Side-chain swaps in a minibinder against an Acidobacteriota N-acetyltransferase domain

The target is an N-acetyltransferase domain-containing protein from Acidobacteriota.

Target sequence: MNLRIEPLTRIHNRKAFSCSDETVDQFLRQKAMQDQELDLSRTMVLTNTAHDPTGIIGYHTLAITQIPQEQIPNDRPKIKRGIPVILLGQLGIDSEYQGMGYGERMLTDAQSRVCDIAAKVGVRAMILDARTERLASWYESHGFIRLAGSMRMVKRIETIKLEFL

Starting binder sequence: SEKEKKLEKLIAELGRDYERDWREYLKEEGIDIDSDEAKEIRKDYMDSYKSRANYLIKEFNKQ

Co-folded model of the target and the binder:
Amino acid sequence: MNLRIEPLTRIHNRKAFSCSDETVDQFLRQKAMQDQELDLSRTMVLTNTAHDPTGIIGYHTLAITQIPQEQIPNDRPKIKRGIPVILLGQLGIDSEYQGMGYGERMLTDAQSRVCDIAAKVGVRAMILDARTERLASWYESHGFIRLAGSMRMVKRIETIKLEFL
Amino acid sequence: SEKEKKLEKLIAELGRDYERDWREYLKEEGIDIDSDEAKEIRKDYMDSYKSRANYLIKEFNKQ
């Protein structure tokens, strides 16, 4: 077994990927490569190169954006400009590999990359929009805070850093 | 411990970030750093920092 998290390329079999969320499946199949080529996001894939080097066990997509300061819970008072954050736009694990800890592995990798980015440019938080209540609960168990009346979740950069001490 | 020293460094870094952000806000708003208004704003920034530092300590102790 040789598990790798590596950039998405054209060798990876996007069409075979299915995580049971059609939006997540279609993004990988139809948009991930285009958005990456346009520098709108970066997609990383989990593969087992000892078994099937083109098979995608899971993936995540990261992009930079800005949000209003009030969307970051308990942030600095009186900041009047957009706050730079990293969006976890997609996170999916193929149905055949779910329940094996690969989701946690991909989330840990995404958070590690956010810390690396934050060391080079200004980033105040990682954000995502949970697809279901079950996923929202899963992200909460990993330190994300859900905004009131919303599926949007936020984890401040210093909380992420705490996990990599 | 080594992890406790790393936590102290993280909290100290956060404190410096809050101090820098307060100074930058004053500059952007044209507020005199020695004014009473600046001192009131600084209190808000430092209260927020202390609340956040306490949260980080609490989360660290859960590990």

All structures and binding outcomes here are computed predictions, with no affinity measurements behind them.

The first mutant carries R52F, in the binder's second helix. R52 forms a salt bridge with target E158 and a hydrogen bond with T159, but lies close to the positive R156. As long as R52F is included, the binder is predicted to outbind the starting design, so this mutant becomes the reference, the design to beat. The ring rests against target N74, R156 and E158, and binder Y18 gains a hydrogen bond to the N74 backbone. Relief of charge repulsion and a flat packing surface probably outweigh the lost polar bonds.

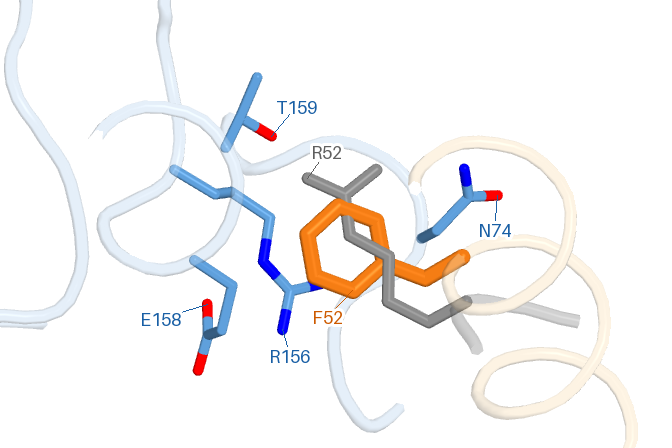
R52F beside target N74, R156, E158 and T159, with the old side chain gray, the new one orange and target residues blue. Dashes in these pictures mark polar contacts in a single prediction; the text follows the consensus of the predictions, so the two can differ.

Y18F alters a first-helix tyrosine that lies against target R76 and hydrogen-bonds to R156 and the N74 backbone. With Y18F in place, the binder appears far weaker than the reference in the prediction. No reliable binding arrangement emerges. Only the hydroxyl has been removed, which suggests that its hydrogen bonds anchor the interface.

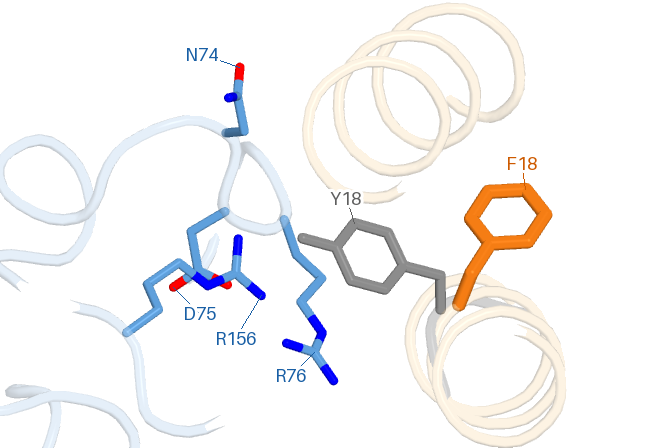
Y18F overlaid on the reference pose, with target N74, D75, R76 and R156.

Y25F and F52I come together. Binder Y25 leans on target K78, and F52 on N74, R156 and E158. The pair likely disfavors complex formation by a wide margin. F25 still meets K78, but I52 reaches only R156, and binder Y55 loses its contact with target I145. A branched side chain may cover this site less well than a ring, though Y25F could share the blame.

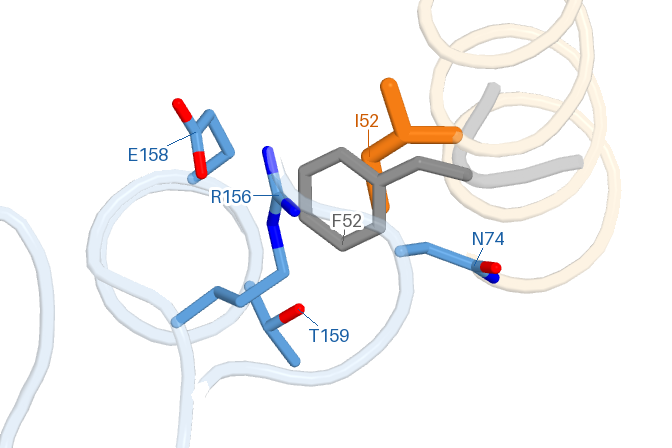
F52I with target N74, R156, E158 and T159.

D17V and F60V change one residue in each binder helix. D17 grazes target R76, while F60 rests on L165. With both included, the binder is expected to fall far short of the reference. The mutant has no dependable docked structure. Losing a negative charge near an arginine or shrinking a hydrophobic contact could each be responsible.

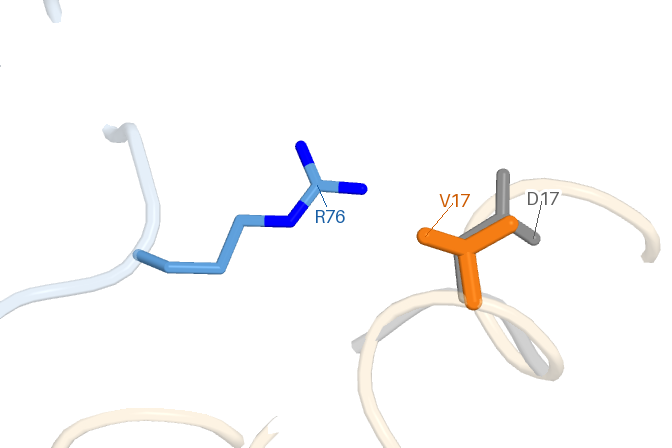
D17V overlaid on the reference pose, near target R76.

The next mutant combines A12E and F52Y. Binder A12 has no lasting contact with the target, and F52 sits against target N74, R156 and E158. With these swaps in place, the binder is predicted to outbind the reference, and both are carried forward. Y52 keeps the ring's contacts and hydrogen-bonds to the side chain and backbone of T159. E12 stays clear of the target, so the hydroxyl is the likelier cause, although the swaps are not tested separately.

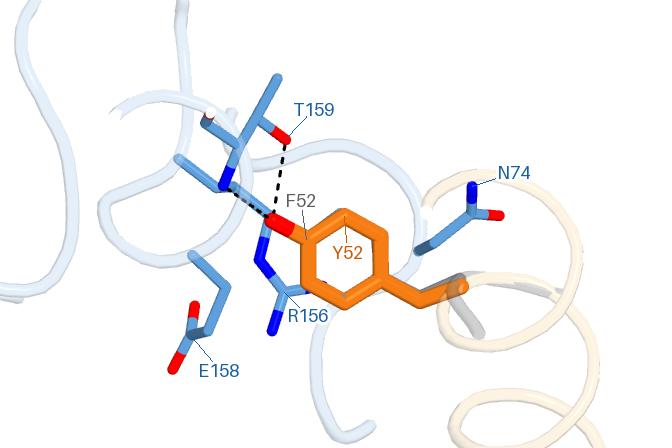
F52Y with target N74, R156, E158 and T159.

E8M is paired with Y52F. Binder E8 makes no regular target contact, whereas Y52 holds those bonds to T159. The combination likely disfavors complex formation and is dropped. M8 also stays off the target, and F52 keeps the ring contacts without the hydrogen bonds. This supports a role for the hydroxyl, provided E8M has little indirect effect.

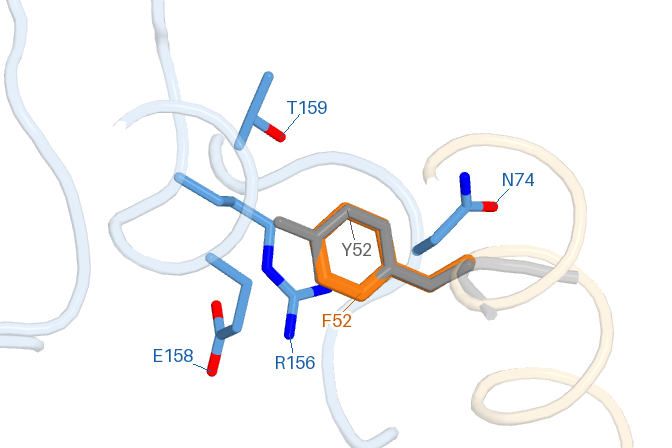
Y52F with target N74, R156, E158 and T159.

L56Q changes a second-helix leucine nestled against target E158, T159 and L162. As long as L56Q is included, the binder is expected to underperform the reference badly. No convincing complex is found. Burying a polar amide against L162 and the carbon atoms of its neighbors is probably costly.

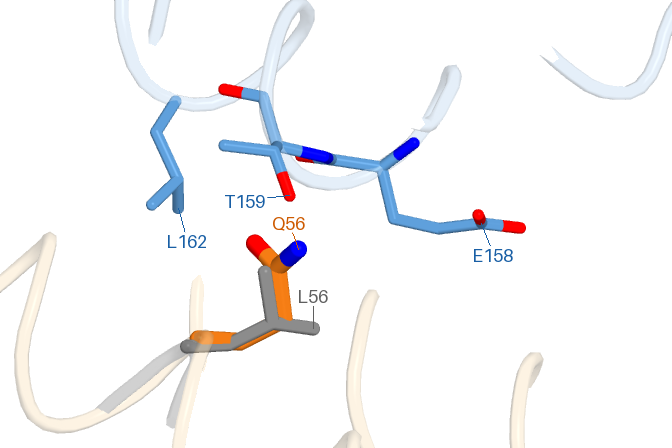
L56Q overlaid on the reference pose, with target E158, T159 and L162.

L14I and Y25Q both lie in the binder's first helix, where L14 touches target E158 and Y25 touches K78. With the two in place, the modelled binder appears weaker than the reference. Each new residue keeps the same partner, and binder Y55 even gains a hydrogen bond to the backbone of target G143. The contacts do not explain the decline.

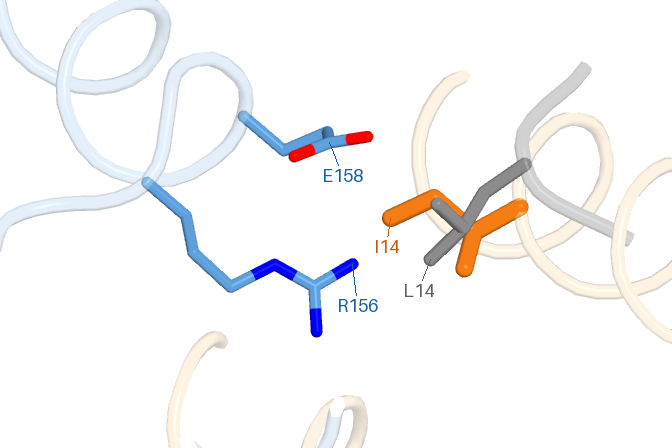
L14I with target R156 and E158.

L10I comes with Y45D. Binder L10 lies against target E158 and K161, while Y45 covers R76 and P77 and hydrogen-bonds to the P77 backbone. Together the swaps likely favor complex formation, and this mutant becomes the reference. I10 keeps the leucine's partners, and D45 touches only P77. Binder Y18 now also reaches target P77 and bonds to the D75 backbone, and binder D17 settles against R76. A smaller, acidic residue may let this basic loop sit more snugly, but neither swap can be credited alone.

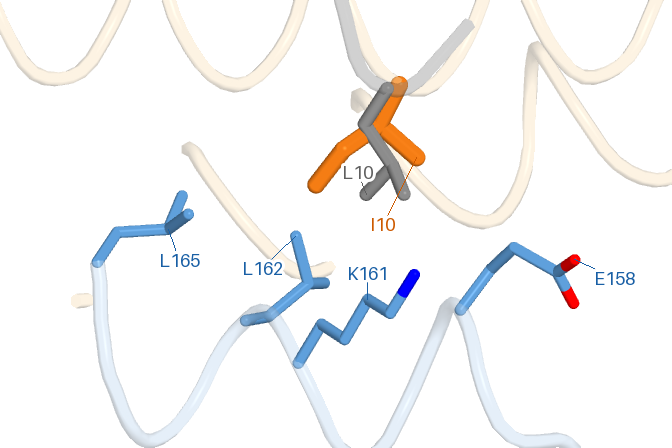
L10I with target E158, K161, L162 and L165.

Y55V and E59L sit a turn apart in the binder's second helix. Y55 rests on target I145, and E59 only brushes L162. With both included, the binder is predicted to fall well behind the reference. Its position on the target becomes uncertain. Valine may be too short to reach I145, though the lost charge at binder position 59 could also matter.

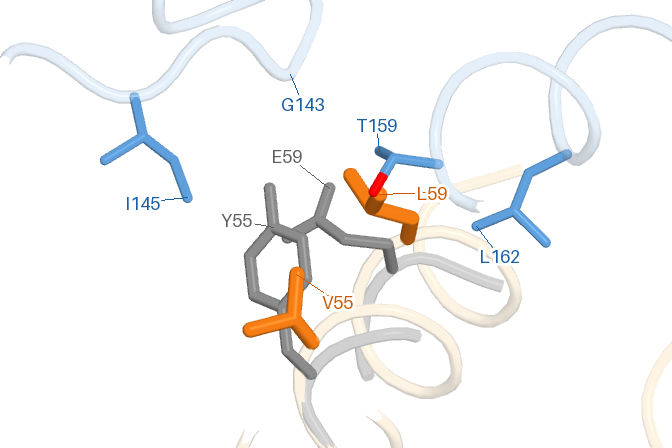
Y55V and E59L overlaid on the reference pose, with target G143, I145, T159 and L162.

Y52W is combined with E59M. Binder Y52 lies on target R156 and E158 and bonds to T159, while E59 is at the edge of L162. With these swaps in place, predicted binding appears far weaker than the reference's. No trustworthy complex forms in the model. Tryptophan is bulkier and lacks the hydroxyl, so it may fit poorly, but E59M cannot be cleared.

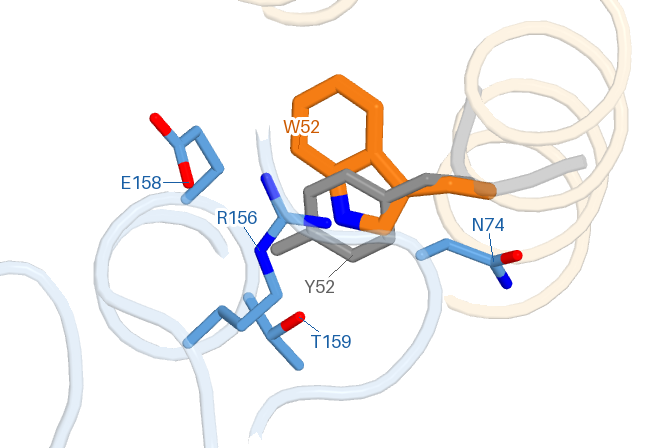
Y52W overlaid on the reference pose, with target N74, R156, E158 and T159.

D45E lengthens by one carbon the binder side chain that touches target P77. The swap likely disfavors complex formation, and strongly so. E45 has the same charge and still touches P77, so the contacts offer no explanation. Negative charge alone is apparently not enough here.

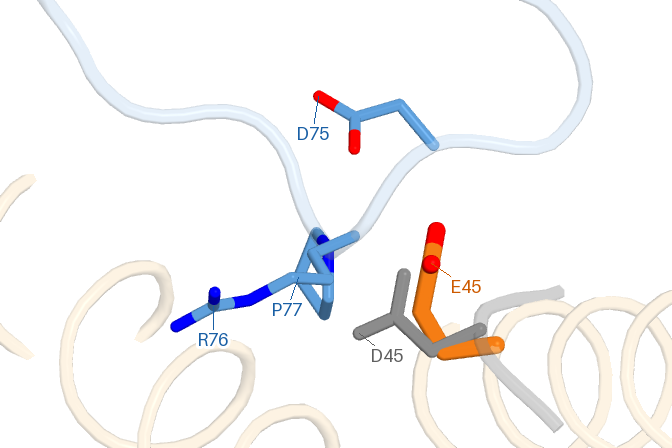
D45E with target D75, R76 and P77.

S48G and Y52F alter neighboring turns of the binder's second helix. S48 hydrogen-bonds to the backbone of target N74, and Y52 to T159. As long as both are included, the binder is expected to underperform the reference. G48 just skims target D75, and F52 keeps its packing without bonding to T159. Both lost hydroxyls may contribute, as may glycine's tendency to loosen a helix.

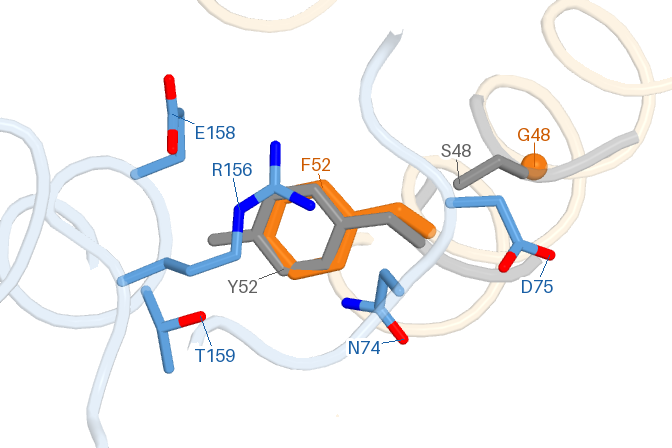
S48G and Y52F with target N74, D75, R156, E158 and T159.

I10H and L14Y change adjacent turns of the binder's first helix. Both original residues touch target E158, and I10 also meets K161. With the pair in place, the binder appears much weaker than the reference in the prediction. It finds no well-defined placement. Rings may crowd a space that compact aliphatic side chains fill comfortably.

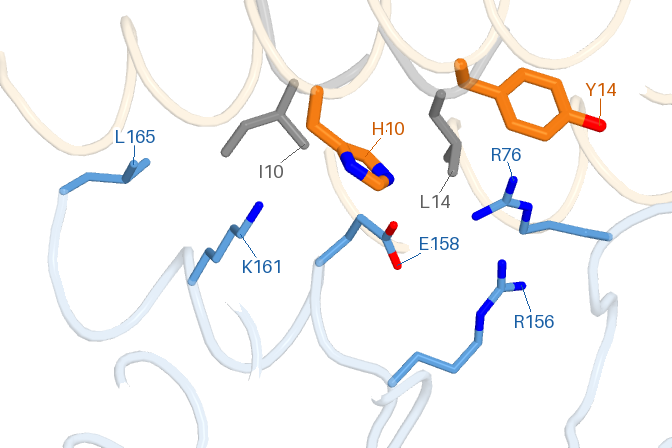
I10H and L14Y overlaid on the reference pose, with target R76, R156, E158, K161 and L165.

K6R and F60Y change binder residues that both lie against target L165. These swaps likely disfavor complex formation. R6 and Y60 still touch L165, so the contacts give no clear cause. One possibility is that the added hydroxyl is unwelcome beside a leucine.

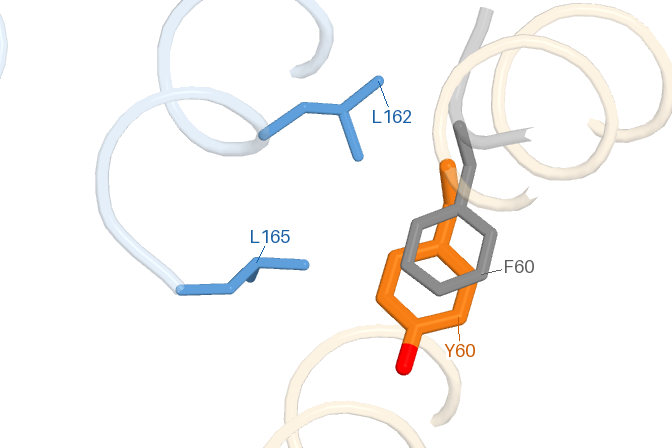
F60Y with target L162 and L165.

Y52Q replaces the binder ring that lies on target R156 and E158 and bonds to T159. As long as Y52Q is included, the binder is predicted to trail the reference by a long way. The model gives no credible complex. Glutamine can form hydrogen bonds, but probably lacks the reach and flat surface this site favors.

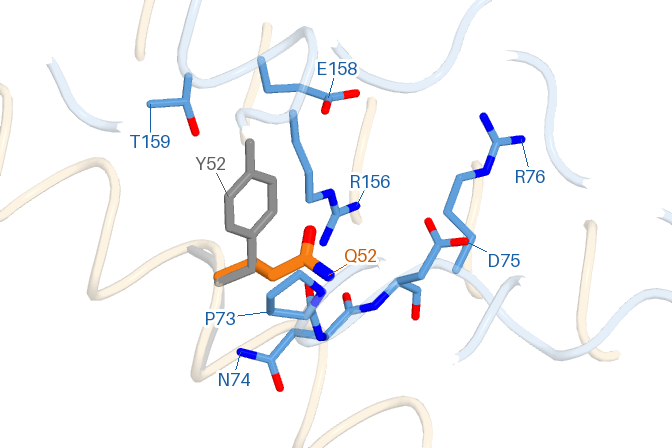
Y52Q overlaid on the reference pose, with target N74, R156, E158, T159 and nearby loop residues.

Y52M removes the same tyrosine from its place against target R156, E158 and T159. With Y52M in place, computed binding appears far poorer than the reference's. Again the binder has no reliable placement. Hydrophobicity alone seems insufficient, and the results at this position together point to a rigid six-membered ring, preferably with a hydroxyl.

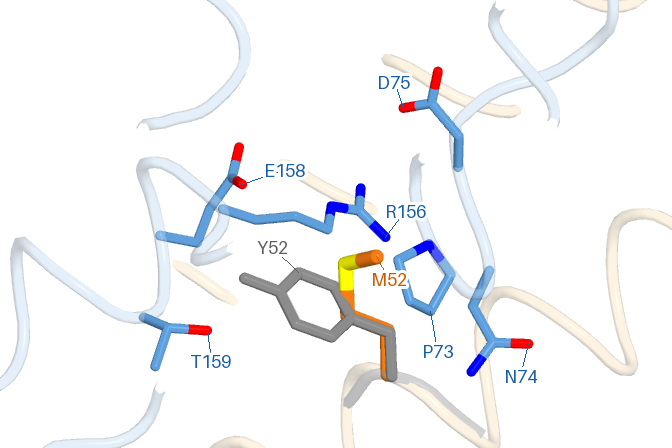
Y52M overlaid on the reference pose, with target N74, R156, E158, T159 and nearby loop residues.

E29L comes with Q63S. Binder E29 forms a salt bridge with target K80, and the terminal Q63 hydrogen-bonds to the L162 backbone. The pair likely disfavors complex formation heavily. Neither new residue holds a contact with the target, and binder Y18 loses its grip on D75. Polar links at both ends of the interface are gone, and either loss could drive the result.

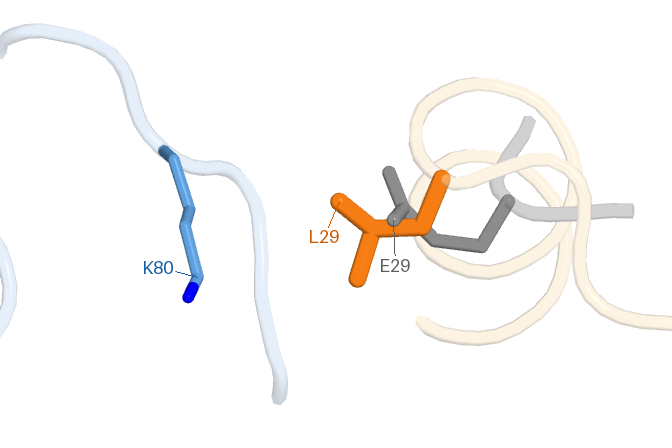
E29L with target K80.

E29H changes only the binder glutamate paired with target K80. As long as E29H is included, the binder is expected to underperform the reference. H29 makes only glancing contact with K80, and binder Y18 again loses D75. Histidine is mostly uncharged at neutral pH, so the missing salt bridge is the probable cause, and it may have helped seat the whole loop.

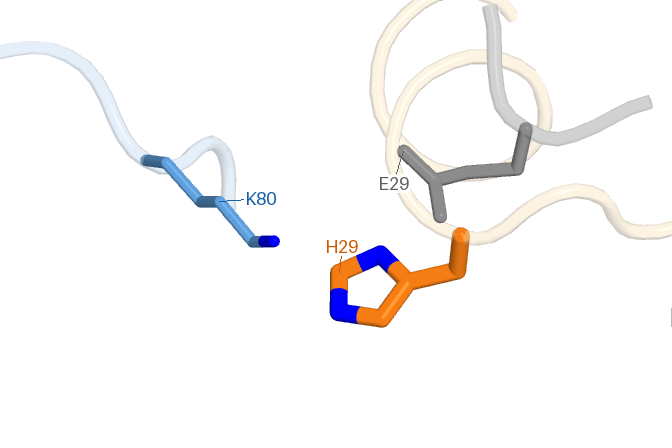
E29H with target K80.

The best design is the L10I and Y45D mutant, which differs from the start by L10I, A12E, Y45D and R52Y. It is predicted to bind far better than the starting design, and its modelled interface is a confident one.

Final binder sequence: SEKEKKLEKIIEELGRDYERDWREYLKEEGIDIDSDEAKEIRKDDMDSYKSYANYLIKEFNKQ

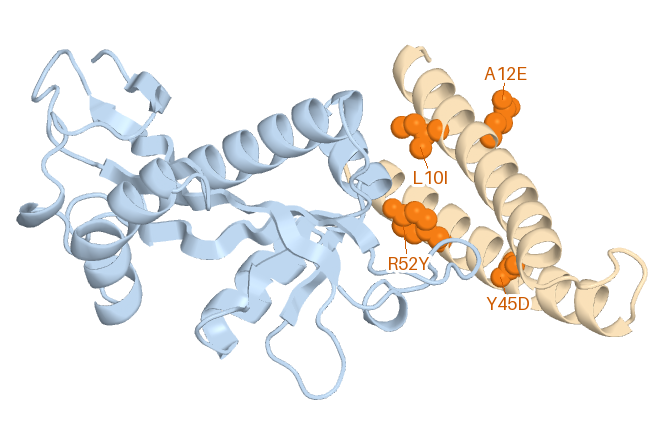
The final complex, with the target pale blue, the binder pale orange and side chains that differ from the start as orange spheres.

The predictions favor a binder built around two tyrosines. Y18 bonds to target R156 and the backbone of N74 and D75, while Y52 lies across R156 and E158 and bonds to T159. Phenylalanine is strongly disfavored at binder position 18. At 52 it beats arginine but appears second to tyrosine, while glutamine and methionine fare badly, as do the mutants containing isoleucine or tryptophan.

Facing the target's basic residues, the predictions favor acidic side chains: binder D17 by R76, D21 by R76 and R124, and E29 by K80. Aspartate is strongly preferred to glutamate at binder position 45, beside target P77.

Along the target helix from E158 to L162, and at neighboring L165, they favor hydrophobic packing from binder I10, L14, L56 and F60, with Y55 on target I145. The clearest thing to avoid here is a polar replacement for L56. Rings at binder positions 10 and 14 and valine at 55 or 60 also look unfavorable, though that evidence comes only from paired swaps.